# A nanobody against a short-chain dehydrogenase

The target is an NAD(P)-dependent dehydrogenase from Actinomycetes, a member of the short-subunit alcohol dehydrogenase family. The site is built mostly from loops and helices, and the binder is a 120-residue nanobody. All structures and binding outcomes described here are computed predictions, not measurements.

Target sequence: MADLTGKSIIVTGAGQGIGLALARNFARNGASVTIAEYNPETAASAEAELVAEGLSVTAVAGDVRSRDDIARTVERALEKFGRIDGLVNNAQISFNGIPLIDHTDDQLQQSVESGAFGSIRFMQAVFPHMKEQGGGSIVNVTSSTALQGFEGGLGYVASKGAIMAATRTAAREWGRHGIRVNAYAPSAMTPASKAFSEAQPEQFAALLSAIPFGRLGDPDADVAPAVSFLLSDDSAFVTGQMFAIDGGQYISPM

Starting nanobody: QVQLVESGGGMVQPGGSLRLSCAASGFFISNSIMSWVRRAPGKGPEWVSDIMGRDGKTYYADSVKGRFTISRDNAKNTLYLQMNSLKPEDTALYYCARTEVGVNEGPDHWGQGTQVTVSS

This is the structural model for those sequences.
């Protein structure tokens, strides 16, 4: 278990799924966590759940496509916790199952603006605070599909590819300020993958057979601890890297 | 508890019209991306149309553009698909699906589907 005592961490898209599991793990490891979430009801529920457990958490309803909403989230983290040590850019709007020939400019724009631009804008917003503090750790969320392609997911894949490029660029520019920037690509059992397994059980079985560990990861047990390491001081010499937290689903040639 | 229930399918002759409904419960459709997806016999799922969250912007596959109209009634929490000028290739099981806005995933709930059959 990584030690995050005294760290203030922002997690976007954290009202449910992997993002909520990340926020829970970080807070249980001693962090103060700011949740940014598009749906105000989901934001309130996530905060209430984690505060009822005795964890240091605040939630802000906001849209990562809006610089004003990003600024308000950063302001809340500073008002509540006095510093910003970590950022996890997890938010992404997706349009699924859309053949490339049918993918509209607006769908592509919404995908790239929420994922890639949202991540870049959030990184820009936290940078002055991390620089003044002498360091920080940023974890962006990408996908192995950015390397392989994904039928029906053009906007998502394009966004995840741009996130990889932004991760590498930020790592090179901000290392001199003690700011680390990494990405990870998850493969996890989430509400969406559960729905997929129920709707298409044969295709789901085929998916699992291609994973060396034979299963999707549990967000709390398999994904969050690895991301917590990337936010902790134990990874102080790690920057600019992508980590496949996916049971071996994607294995890089090298 | 999230539920999506489609209705309004049936048999129709080429050139005819049908209106599908998807009754939603356990969430507000105005906060989600709502989709129609169809599965023809022996084929995988094919996206048909989306309506986006708060702004209500709509999107269509080229194969249905100009013939199909997605809409919703937020007060009744119900999604609709008006299908005009139906063709035999529109024969499929039609599903509605929900995707949360800002979640790094695809649809997290699907209905059971309603059958549309276009034949002479």

Numbering runs sequentially along each chain and follows no antibody scheme. In the starting design, the binder's third variable loop, CDR3, forms backbone hydrogen bonds with target Q92 and also meets target Q16, Y156 and T190. CDR2 rests against target Y38, I93 and F95, while CDR1 reaches target E41. Each candidate makes one mutation in the best design so far.

## CDR3 and the surface around target Q92 to F95

According to the structural model, T99Y greatly decreases binding. Binder T99, in CDR3, has no lasting contact with the target, and the tyrosine variant cannot be placed reliably. No lost contact explains the result, though a large ring may crowd the base of the loop and change its shape. Threonine stays.

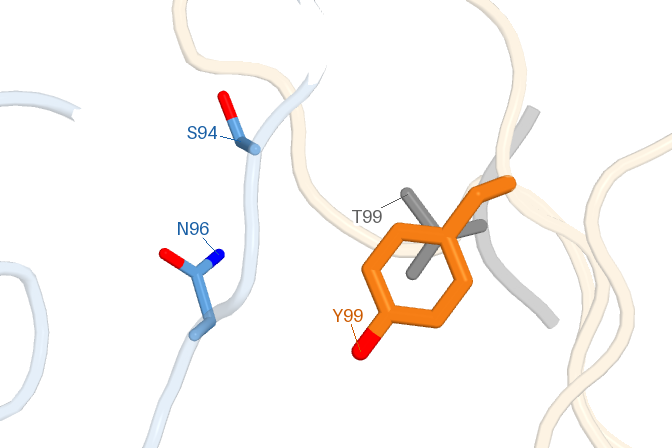
T99Y is shown near target S94 and N96, with the old side chain in gray, the new one in orange and target residues in blue. The close-ups each come from a single predicted structure, whose polar contacts are dashed; the text counts only contacts that most of the models share.

If Y59F is introduced, the predicted verdict is essentially no change. Binder Y59, in CDR2, lies against target F95, D106 and Q107. Phenylalanine keeps these neighbors and adds target Q110, which suggests that the ring matters more than the hydroxyl in this design. With no clear gain, tyrosine is retained.

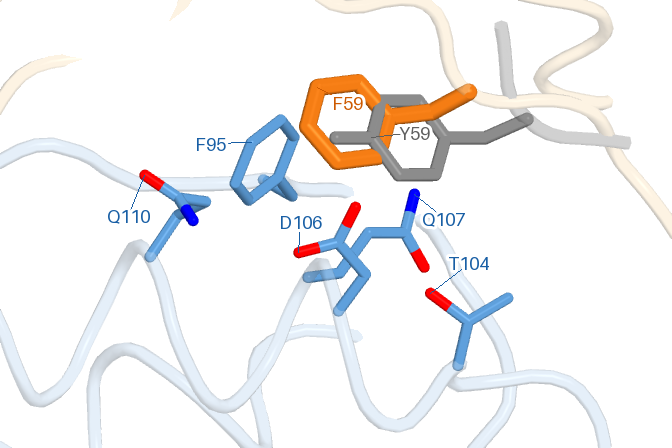
Y59F is shown with target F95, T104, D106, Q107 and Q110.

It seems from the prediction that the V103P variant binds less strongly than the best design so far. Binder V103, in CDR3, touches target Q16 and pairs its backbone with that of target Q92. The variant has no dependable pose. Proline lacks an amide hydrogen and restricts backbone angles, either of which could upset that pairing, and the mutation is dropped.

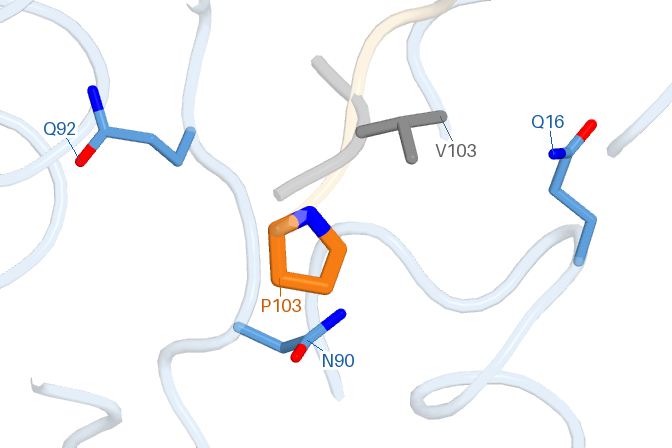
V103P is laid onto the earlier design's pose beside target Q16, N90 and Q92.

Given I33E, the model expects sharply diminished binding. Binder I33, in CDR1, only grazes target I93 and S94, yet with glutamate the arrangement of the complex becomes uncertain. A charge may be costly in this partly nonpolar setting, or the isoleucine may support neighboring binder loops. Isoleucine remains.

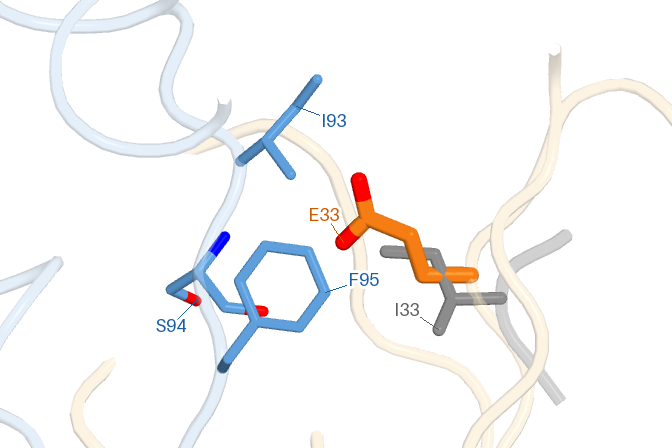
I33E is shown beside target I93, S94 and F95.

Predicted binding after N104Y is weaker. Binder N104, in CDR3, fits against target Q92 and Y156, whereas the variant finds no well-defined placement. The space probably suits a compact polar amide better than a bulky ring, and asparagine is kept.

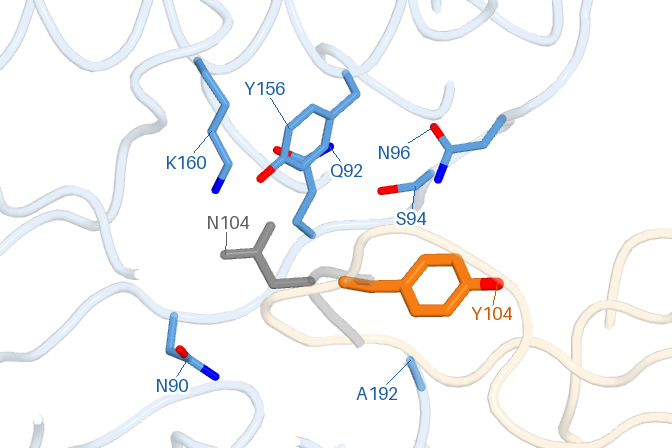
N104Y is shown among target residues including Q92, Y156 and K160.

## Around target Y38 and F95, and the end of CDR3

With R54F, computed binding deteriorates relative to the best design so far. Binder R54, in CDR2, leans on target Y38, and the phenylalanine variant yields no trustworthy pose. Arginine can offer an aromatic ring both a flat face and a positive charge, so a neutral ring may be an incomplete substitute. The candidate is set aside.

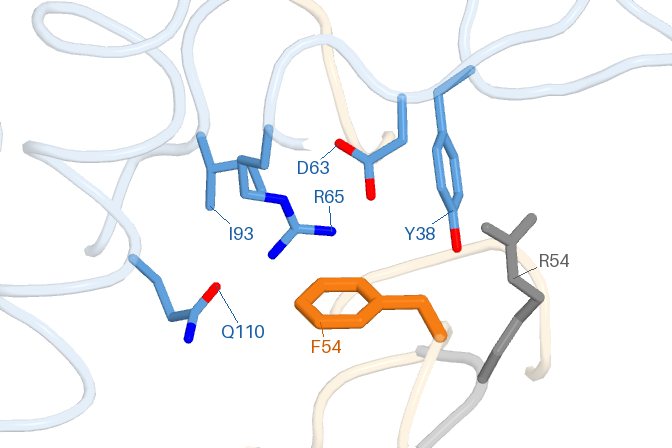
R54F is shown with target Y38, D63, R65, I93 and Q110.

The structural model indicates that R54T decreases binding. The arginine's contact with target Y38 again gives way to an uncertain complex. Since a large aromatic and a small polar residue both fall short, the likely requirement is arginine's reach or charge, perhaps favored by the nearby target D63. Arginine stays.

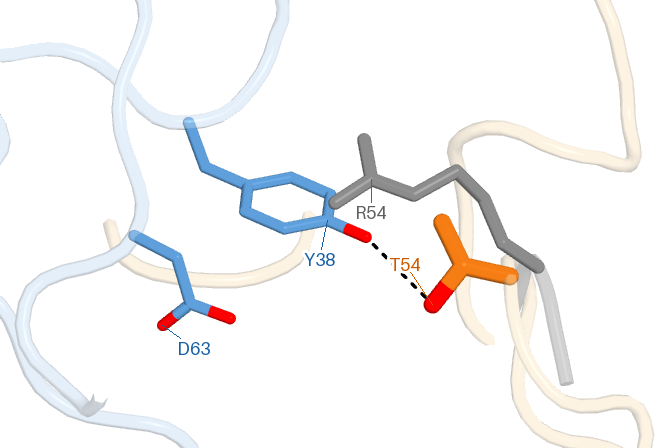
R54T is shown beside target Y38 and D63.

If H109R is introduced, binding is expected to stay about the same. Neither histidine nor arginine engages the target consistently from this position at the end of CDR3, which plausibly explains the indifference. The mutation is not carried forward.

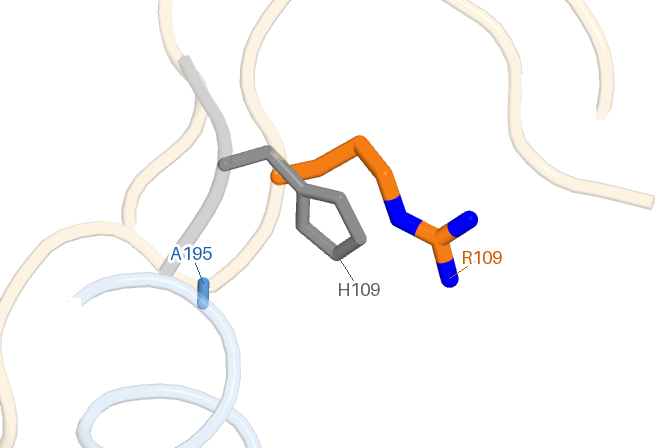
H109R is shown with target A195.

The D50L variant appears, as modelled, to bind less strongly than the best design so far. Binder D50, in CDR2, sits against target F95. Leucine might seem a natural partner for that ring, but the variant has no reliable placement. The contacts do not explain the loss, although aspartate may help organize the binder's own surface. It is retained.

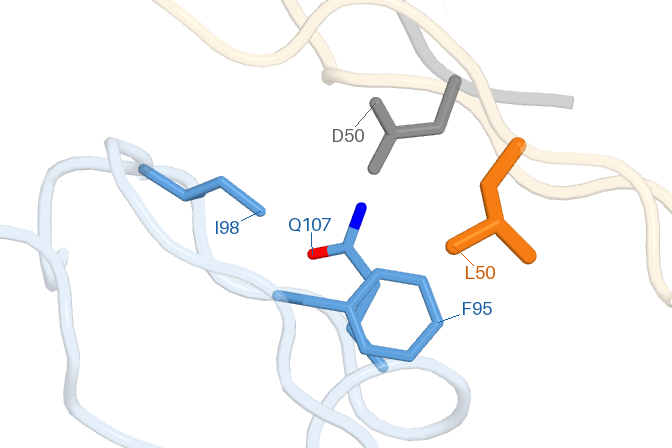
D50L is shown with target F95, I98 and Q107.

## CDR1 and target N39 to E41

Given N31L, the model expects much poorer binding. Binder N31 lightly brushes target Y38, N39 and E41, and the leucine variant cannot be positioned with confidence. Leucine is similar in size, but its side chain cannot form hydrogen bonds, which probably suits this polar patch badly. The starting design remains the best so far.

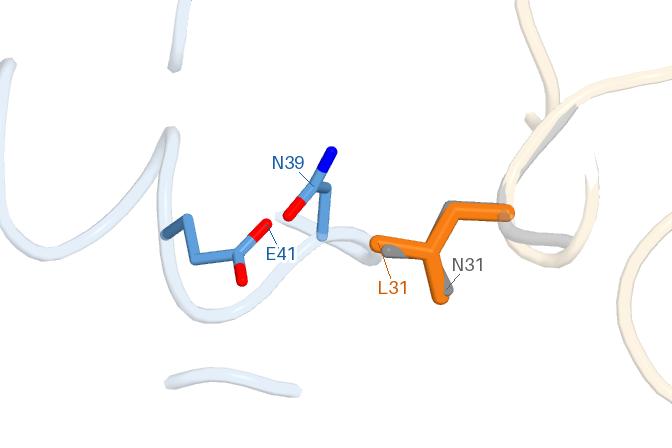
N31L is laid onto the earlier design's pose near target N39 and E41.

Predicted binding after F28T is much stronger. Binder F28 presses a nonpolar ring against target E41, while threonine hydrogen-bonds to that residue through both its side chain and its backbone. A small hydroxyl-bearing residue is a natural match for a carboxylate.

Hydrogen bonds also appear in CDR3, from binder E100 to target T42 and from binder D108 to target Q16. Part of the gain may therefore come from a better seating of the whole nanobody. F28T is carried forward.

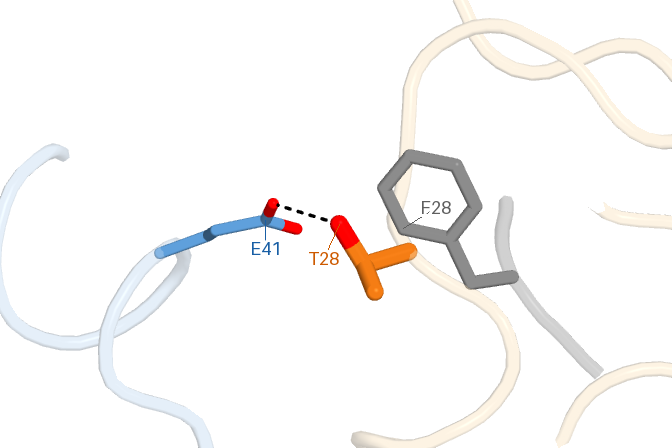
F28T is shown beside target E41.

## Along the CDR3 loop

With G102S, computed binding improves over the F28T design. Binder G102 makes a backbone hydrogen bond with the backbone of target Q92. Serine preserves it and adds a hydrogen bond to target E37, although the bond from binder E100 to target T42 disappears. The benefit could come from the hydroxyl or from a less flexible loop. G102S joins F28T in the best design so far.

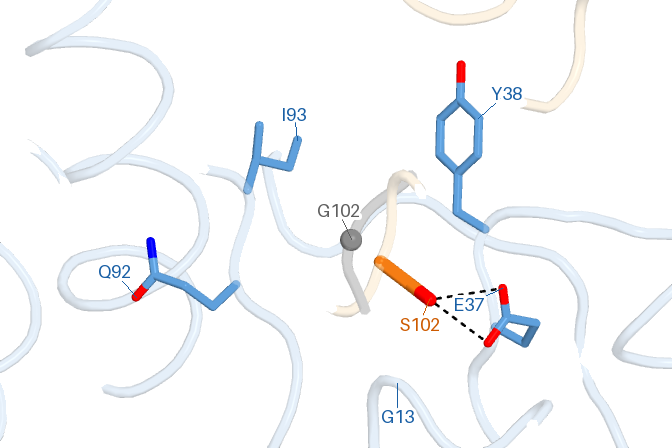
G102S is shown with target G13, E37, Y38, Q92 and I93.

According to the model, P107Y leaves binding largely unaffected. Binder P107 only skims target A192 and A195, whereas tyrosine settles against target N96. Meanwhile, the hydrogen bonds from binder S102 to target E37 and from binder E105 to target T190 are lost. The new packing and these losses may cancel out, and proline stays.

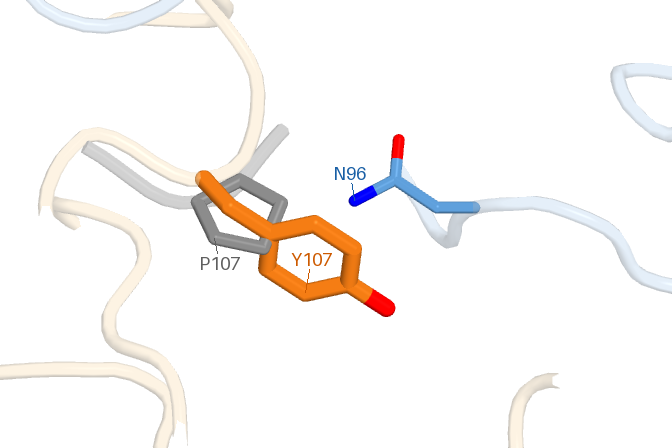
P107Y is shown beside target N96.

## CDR2 and target I93

If M52L is introduced, the predicted verdict is improvement over F28T+G102S. Binder M52 contacts target I93 and F95, while leucine keeps target I93 and exchanges F95 for Q110. Its branched, less flexible side chain may fit this spot better while remaining nonpolar.

Other contacts shift too. Binder D55 gains a salt bridge with target R65, though it also approaches the like charge of target D63, and binder N104 gains a hydrogen bond to target K160. Binder S102 loses its bond to target E37. The improvement may thus reflect this wider adjustment as much as the leucine's own packing. M52L is kept.

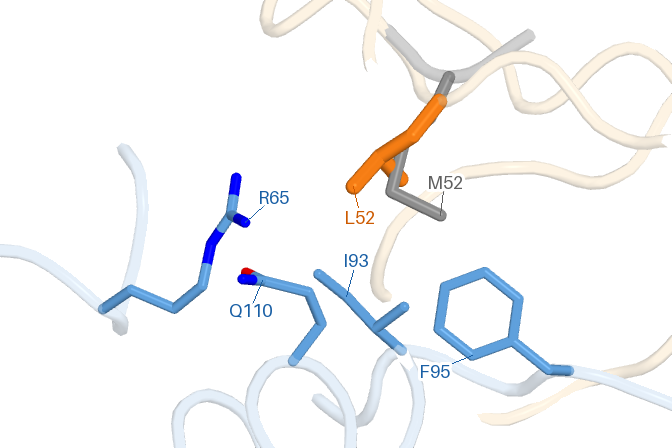
M52L is shown with target R65, I93, F95 and Q110.

## The interface as a whole

The best design overall is F28T+M52L+G102S. It is predicted to bind far better than the start, and its interface is modelled with confidence.

Final nanobody: QVQLVESGGGMVQPGGSLRLSCAASGFTISNSIMSWVRRAPGKGPEWVSDILGRDGKTYYADSVKGRFTISRDNAKNTLYLQMNSLKPEDTALYYCARTEVSVNEGPDHWGQGTQVTVSS

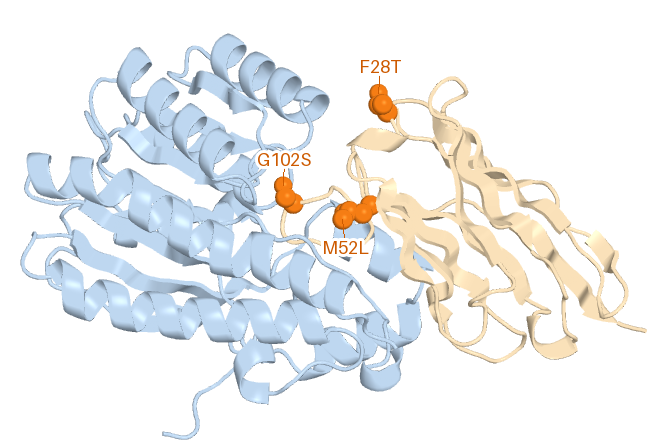
The final complex is shown with the target in pale blue, the binder in pale orange and the side chains that differ from the start as orange spheres.

In CDR1, the predictions favor small polar side chains facing target N39 to E41: threonine at binder position 28 and asparagine at 31. In CDR2, they favor leucine at 52 against target I93, arginine at 54 against target Y38, and aspartate over leucine at 50. Either tyrosine or phenylalanine serves at binder position 59, beside target F95. Salt bridges from binder D55 and K57 to target R65 and D106, respectively, accompany this packing, though neither position is varied.

In CDR3, the predictions favor compact residues at 102 to 104 and a backbone that pairs with target Q92. In the final model, binder S102 and N104 supply that pairing, while binder V103 rests on target Q16. The serine's bond to target E37 seems dispensable, and the mutations tried at binder positions 107 and 109 make little difference.

The predictions argue against tyrosine at binder positions 99 and 104, proline at 103, a negative charge at 33, and nonpolar side chains at 28 and 31. Positions 31, 33 and 99 deserve particular care, since they scarcely contact the target in the starting design, yet their mutations bring the largest predicted losses.